Researcher: How does a binder cover a helical patch where leucines and a phenylalanine lie among charged, mostly acidic residues? That is the problem posed by this putative Fis-like DNA-binding protein from Legionellales.

Target: MNVIDTQTSSQTTKQEQGLQDLVYGLVTRFLAENKGKSIDDLYDMILSEVEPPLLQAVMEKRRGNQLQAAKMLGISRGTIRKKLQRYFGTKYFRLTDE

Starting minibinder: SAAAAGLSPAERERARQRRDFRQTLKLLLLENQLNRAQANGELTLELLEDIMDQLRRLIAESENPGGRRNMQQALREVATHYRILRRSQ

Predicted structure:
Amino acid sequence: MNVIDTQTSSQTTKQEQGLQDLVYGLVTRFLAENKGKSIDDLYDMILSEVEPPLLQAVMEKRRGNQLQAAKMLGISRGTIRKKLQRYFGTKYFRLTDE
Amino acid sequence: SAAAAGLSPAERERARQRRDFRQTLKLLLLENQLNRAQANGELTLELLEDIMDQLRRLIAESENPGGRRNMQQALREVATHYRILRRSQ
């Protein structure tokens, strides 16, 4: 992404924004496909596509250390533990030491 | 309880919508793959066949008529690219 001083006049056809364009397009198309339907969980739908691979990659980098992973992610230990349990169940909770 | 082992009607609908959401994402990624290959002059019959196969699987699994119509339109577009490329060889 080049944001120095030309972004206001440039067309996206020459340089795609990648993830931002993908997310915008995904949401826009999903809403069009579901016109007239009640959608009340869209925020979580987006996060649930992004958070599991993000958490998995960081947990692998930190060899399962939740505190170090939370520090890298910039979130609290309590927050990461809730997300890990939600997405992966007990996978990252250390029952195997027994 | 036994109800806790299964999903409530609302939870089942949300799960269905999440599957639809993911299918929309997969379609967009296939469209981006096609667009990049086309822009770079890298279309091959093998790539187009793989994209069509993935689109057929998405269509077969689709639970949303609007999404399915979009997938079917994409499949027609890819099939057109395939026919054009095949004739040029």

Modeller: The binder lays its second helix along the patch, with its fourth helix and a loop at the edge. All structures and outcomes here are computed, so experiments might disagree.

Researcher: Take Gln17Met with Leu29Ile. Binder Gln17 hydrogen-bonds to the backbone of target Ser38, and binder Leu29 contacts target Leu22.

Modeller: Predicted affinity is essentially unchanged, so the parent sequence stays. Met17 rests against target Phe30, Asn34 and Ile39, while Ile29 has no steady contact. Gains and losses may cancel.

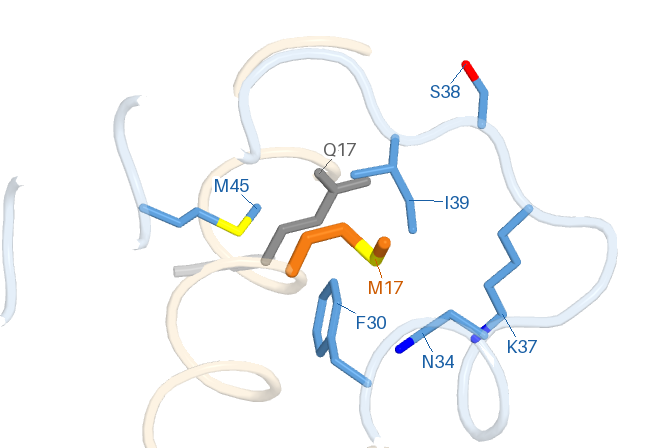
Gln17Met near target Phe30, Ser38 and Ile39, with the old side chain gray, the new orange and target residues blue. Each close-up shows one of several predicted models, with close polar atoms joined by dashes; a bond that most other predictions lack is treated as absent in the text.

Researcher: What about Gln17Arg with Glu31Asp? Binder Glu31 forms a salt bridge with target Arg29.

Modeller: Predicted affinity is far lower. No reliable binding arrangement emerges, so contacts cannot explain the drop or single out either mutation.

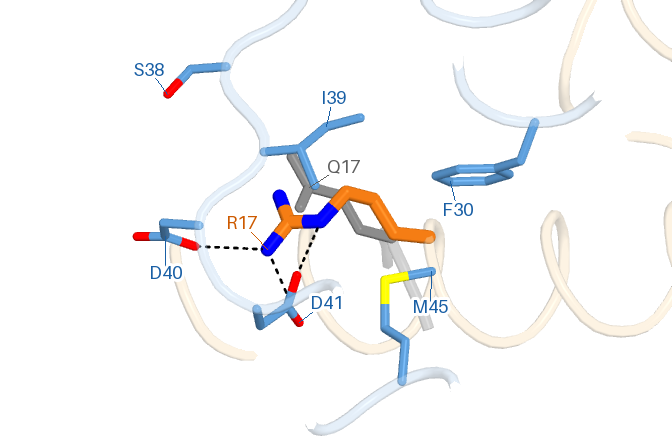
Gln17Arg near target Ser38, Asp40 and Asp41.

Researcher: And Asp20Gly, Leu28Ile and Gly67Ala? Leu28 contacts target Leu22, Leu26 and Arg29, while Asp20 grazes target Phe30 and Gly67 grazes target Glu33.

Modeller: The modelled interface improves, making this the parent sequence. Gly20 and Ile28 keep the old contacts. Ala67 and binder Thr24 now pack against target Glu33, and binder Asn64 bonds to its backbone. A snugger fit there may help, though the mutations share the credit.

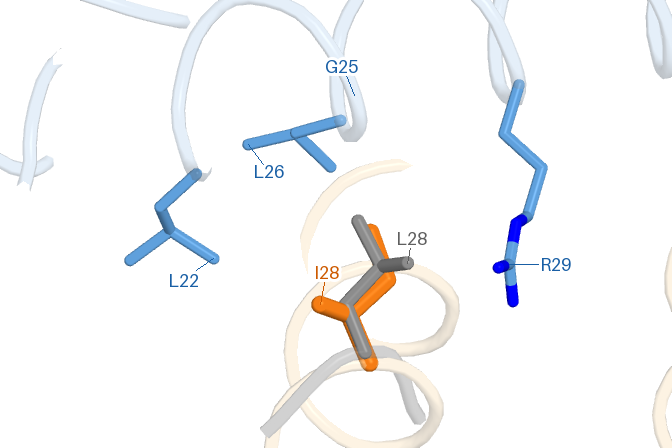
Leu28Ile beside target Leu22, Leu26 and Arg29.

Researcher: Suppose Gln17Phe replaces the Ser38 bond, and Asn35Gln changes a residue skimming target Gln15?

Modeller: That underperforms in silico. Phe17 reaches target Phe30, Asn34, Lys37, Ile39 and Met45, while Gln35 finds no lasting partner. Broader packing need not mean a better fit.

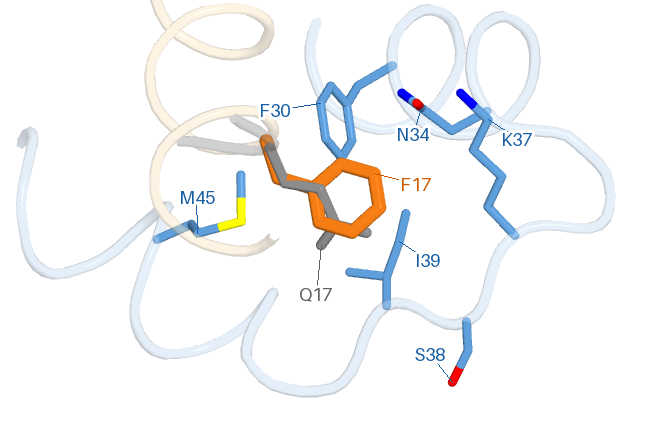
Gln17Phe near target Phe30, Ile39 and Met45.

Researcher: How about Gln17Glu, Ile28Leu and Gly66Thr? Gln17 and Ile28 sit as before, and Gly66 brushes target Glu33.

Modeller: Predicted affinity decreases. Leu28 trades target Arg29 for Gly25, and Thr66 meets target Glu33. Glu17 loses the backbone bond and lies near target Asp41, where repulsion is plausible.

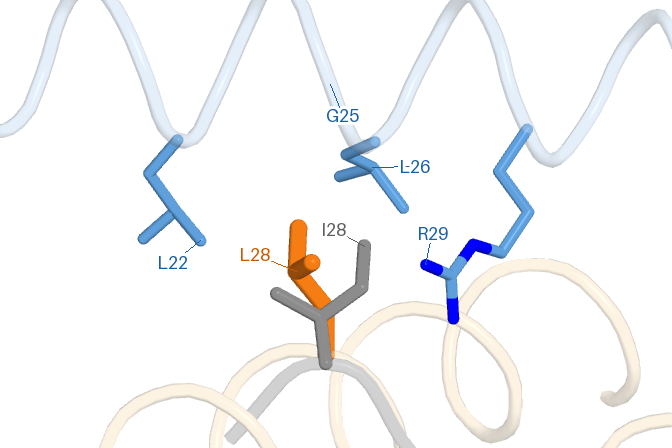
Ile28Leu beside target Gly25, Leu26 and Arg29.

Researcher: Then Leu27Thr with Gly66Ala? Leu27 only skims target Arg29, as Gly66 does target Glu33.

Modeller: Predicted affinity increases, and both mutations enter the parent sequence. Thr27 stays peripheral, while Ala66 packs against target Glu33. Binder Leu25 gains target Glu49, though binder Ile28 loses target Leu22. Alanine may help by filling a small gap and steadying the helix, but its effect is not isolated.

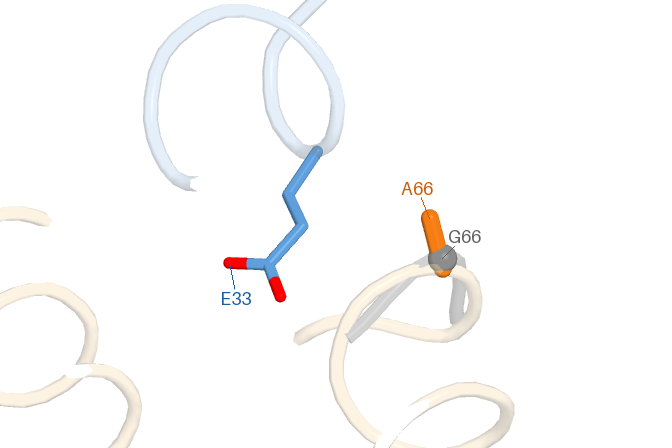
Gly66Ala beside target Glu33.

Researcher: Consider Arg18Gln with Asn64Gln. Arg18 pairs with target Asp41 and Asp44, bonds to Ser48 and contacts Met45, though target Arg86 is close. Asn64 bonds to target Asn34 and the Glu33 backbone.

Modeller: The modelled interface deteriorates. Gln18 hydrogen-bonds to target Glu49 and the Met45 backbone, and Gln64 switches to target Lys37. These bonds probably cannot replace the lost salt bridges and shorter loop anchor.

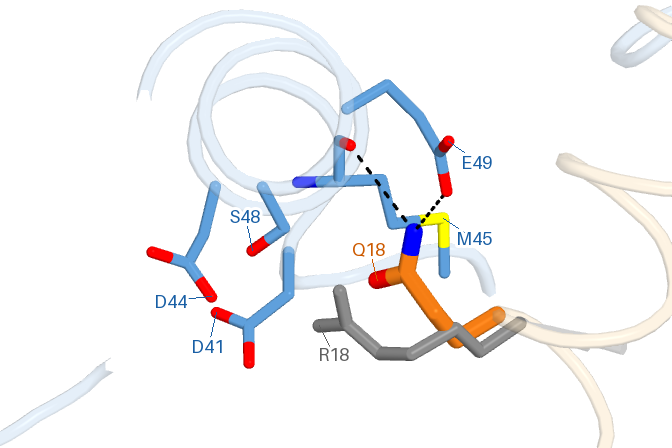
Arg18Gln near target Asp41, Asp44 and Glu49.

Researcher: What of Arg18Glu, reversing that charge, with Leu25Ile? Leu25 contacts target Leu22, Leu26 and Glu49.

Modeller: Predicted affinity decreases sharply. Glu18 keeps only target Met45, and Ile25 loses target Leu22. An acid facing the target's aspartates likely contributes.

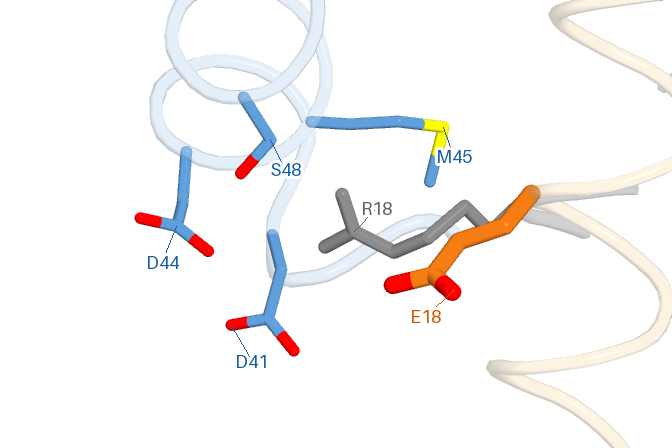
Arg18Glu near target Asp41, Asp44 and Met45.

Researcher: Take Phe21Leu, Leu29Trp and Asn64Gln. Phe21 nestles among target Leu26, Phe30, Leu42, Met45, Ile46 and Glu49. Leu29 and Asn64 hold their earlier contacts.

Modeller: This underperforms badly in silico. Leu21 misses target Leu42 and Glu49, Trp29 leaves target Leu22, and Gln64 again turns to target Lys37. An underfilled pocket may be part of the cost.

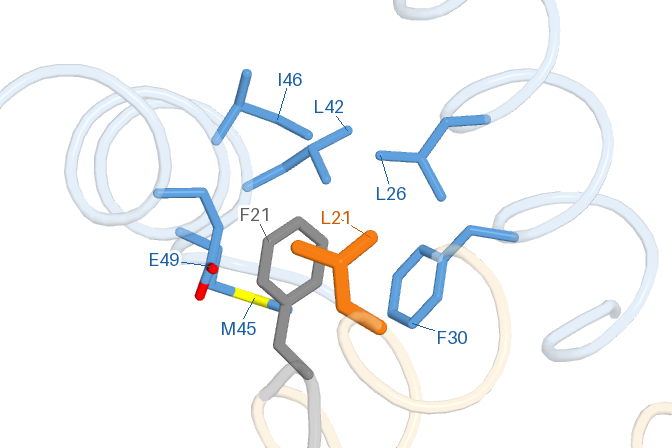
Phe21Leu among target Phe30, Leu42 and Ile46.

Researcher: And Phe21Leu in that pocket with Thr27Ile and Ile28Pro? Thr27 grazes target Arg29, while Ile28 contacts it and target Leu26.

Modeller: Predicted affinity is much lower. The binder shifts, Leu21 loses the same contacts, Ile27 meets target Arg29 and Pro28 moves to target Leu22. Proline lacks a backbone amide hydrogen and may distort the helix.

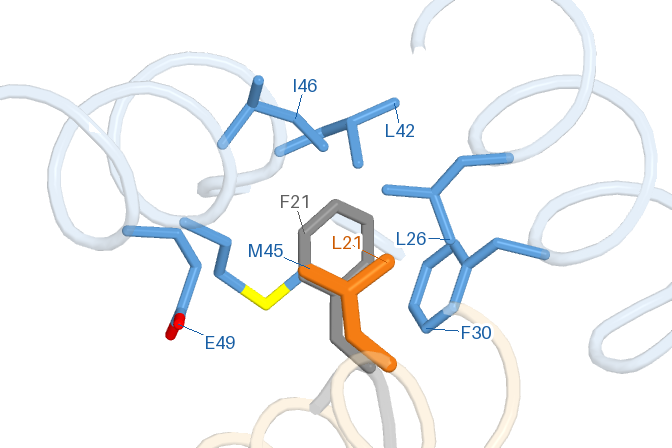
Phe21Leu among target Leu26, Leu42 and Met45.

Researcher: How do Arg22Met and Leu25Met fare? Arg22 forms a salt bridge with target Glu49, which Leu25 touches along with the target leucines.

Modeller: The modelled interface deteriorates. Met22 touches target Glu49 without pairing charges, and Met25 retains only target Leu26. Either loss could matter.

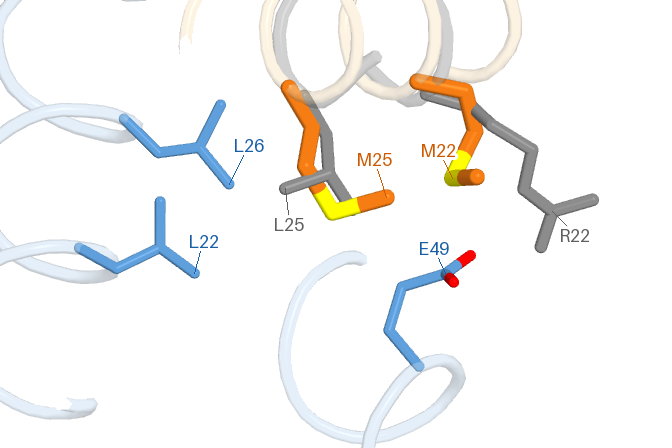
Arg22Met and Leu25Met near target Leu22, Leu26 and Glu49.

Researcher: What about Glu31Met with Asn64Val, at the partners of target Arg29, Glu33 and Asn34?

Modeller: Predicted affinity is lower. Met31 has no steady contact, and Val64 merely brushes the target. Hydrocarbon-rich side chains seem poor substitutes for these polar links.

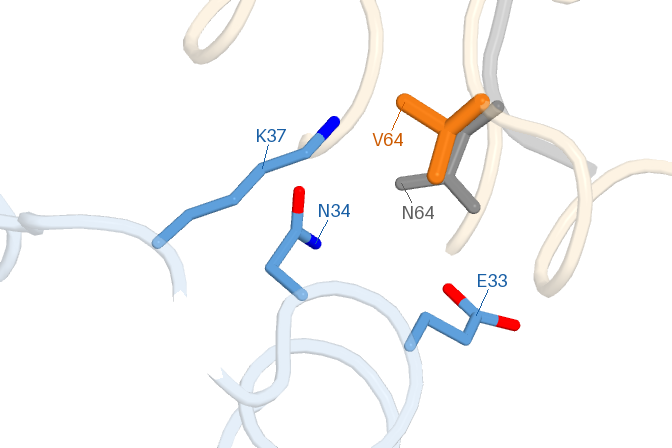
Asn64Val near target Glu33, Asn34 and Lys37.

Researcher: Suppose Leu25Ala and Ala67Gly trim the residues against the target leucines and Glu33?

Modeller: The pair underperforms in silico. Ala25 keeps only target Leu26, Gly67 hardly reaches target Glu33, and binder Thr24 stops packing there. Both trims probably leave gaps.

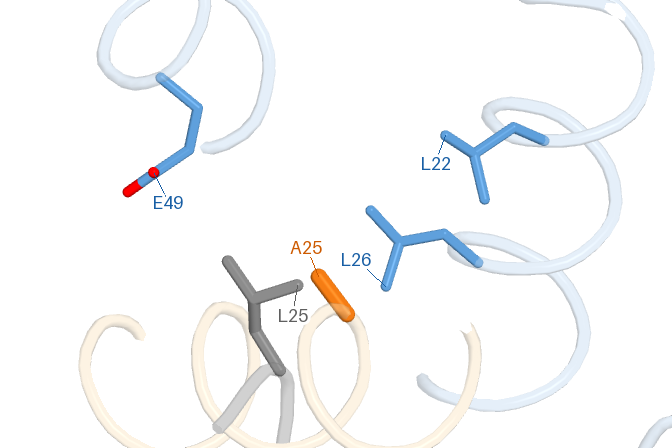
Leu25Ala near target Leu22, Leu26 and Glu49.

Researcher: And Phe21Tyr in the hydrophobic pocket, with Glu31Met at the bridge to target Arg29?

Modeller: Predicted affinity decreases steeply, and the binder cannot be placed with confidence. Glu31Met allowed a placement earlier, so suspicion falls on burying tyrosine's hydroxyl, though no contacts confirm it.

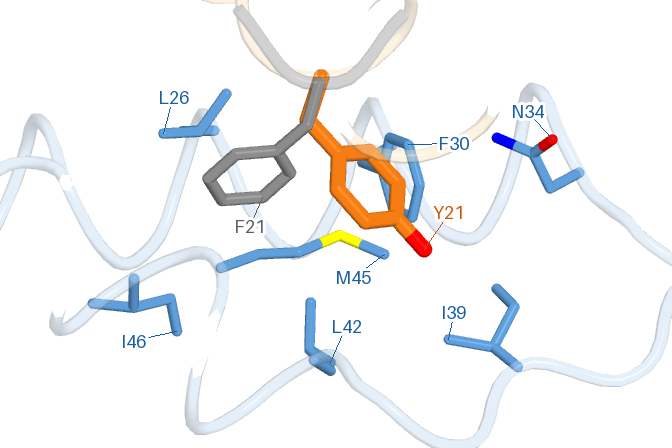
Phe21Tyr, overlaid on the parent's pose, among target Phe30, Leu42 and Ile46.

Researcher: Consider Ala66Asp with Ala67Phe. Both alanines rest against target Glu33.

Modeller: The modelled interface deteriorates greatly. Asp66 scarcely touches that glutamate, Phe67 packs against it, and binder Thr24, Ile28 and Leu29 lose contacts. Like charge and bulk may disturb the fit.

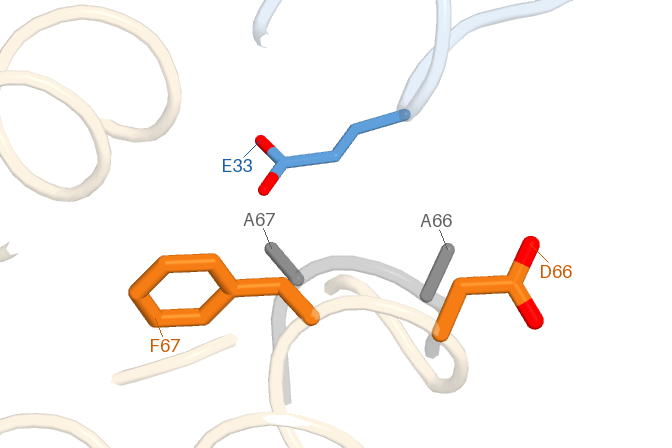
Ala66Asp and Ala67Phe beside target Glu33.

Researcher: What of Ile28Thr with Asn70Tyr? Ile28 contacts target Leu26 and Arg29, and Asn70 hydrogen-bonds to target Glu33.

Modeller: Predicted affinity is lower. Thr28 touches target Leu22 instead, which binder Leu25 loses, and Tyr70 only grazes the target. Reduced packing and the missing bond could both count.

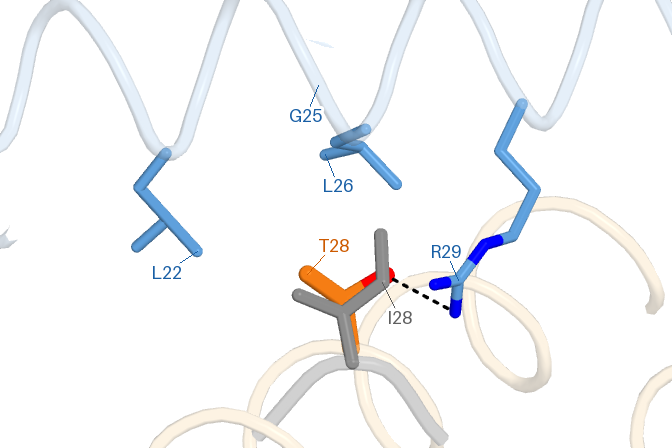
Ile28Thr near target Leu22, Leu26 and Arg29.

Researcher: Take Arg14Ser, Leu25Phe and Ala67Pro. Arg14 pairs with target Asp40 and touches Asp41, while Leu25 and Ala67 sit as before.

Modeller: This underperforms heavily in silico. Ser14 bonds to target Asp41, Phe25 loses target Glu49, and Pro67 still meets target Glu33. Binder Asn64 loses its bonds, perhaps because proline disturbs the nearby backbone.

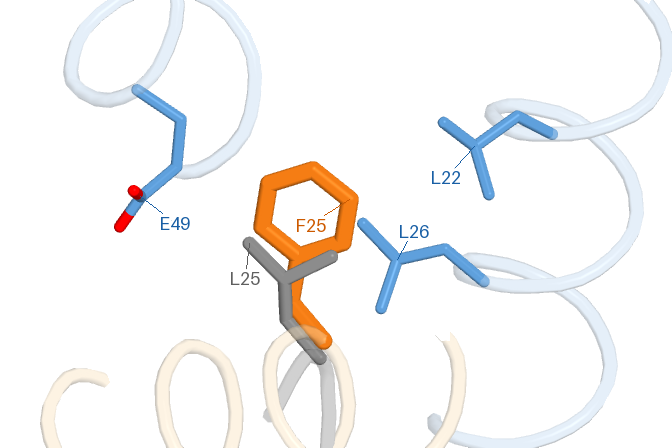
Leu25Phe near target Leu22, Leu26 and Glu49.

Researcher: And Arg14Gln with Leu29Phe, at the contacts with target Asp40 and Leu22?

Modeller: Predicted affinity decreases. Gln14 bonds to target Asp41 without a salt bridge, and Phe29 has no steady contact. Lost charge pairing and packing are both plausible causes.

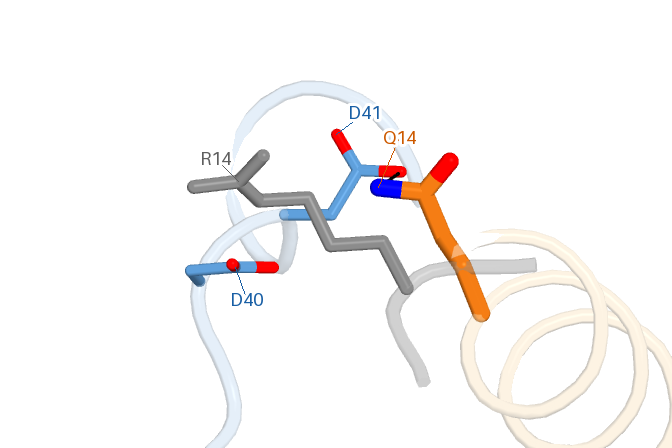
Arg14Gln near target Asp40 and Asp41.

Researcher: Which design is best overall?

Modeller: The one carrying Asp20Gly, Leu27Thr, Leu28Ile, Gly66Ala and Gly67Ala. Its predicted affinity is far higher than the starting design's, and its interface is confidently modelled.

Final sequence: SAAAAGLSPAERERARQRRGFRQTLKTILLENQLNRAQANGELTLELLEDIMDQLRRLIAESENPAARRNMQQALREVATHYRILRRSQ

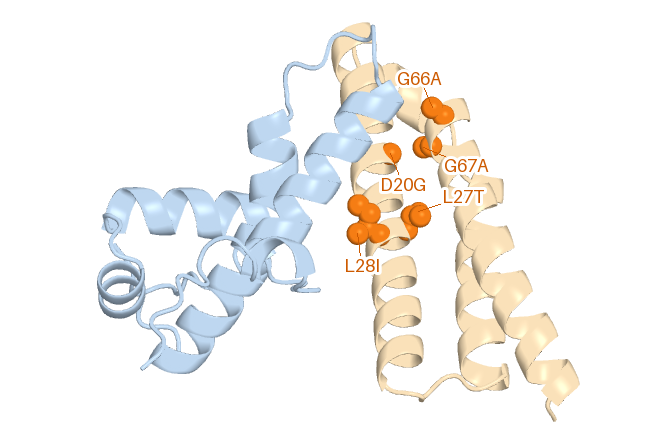
The final complex, with the target pale blue, the binder pale orange and changed side chains as orange spheres.

Researcher: So what does this target want?

Modeller: The predictions favor a hydrophobic center: binder Phe21 in the pocket around target Phe30, with binder Leu25, Ile28 and Leu29 along target Leu22 and Leu26. Around it they favor complementary charges, with binder Arg14, Arg18 and Arg22 facing the target's acids and binder Glu31 facing target Arg29. Near target Glu33, they favor small alanines at binder positions 66 and 67, with hydrogen bonds from binder Thr24, Asn64 and Asn70.

They disfavor acids facing acids, helical prolines, reshaping Phe21, and bulky residues at the binder's edges. Since mutations always come in groups here, each single-position preference remains an inference.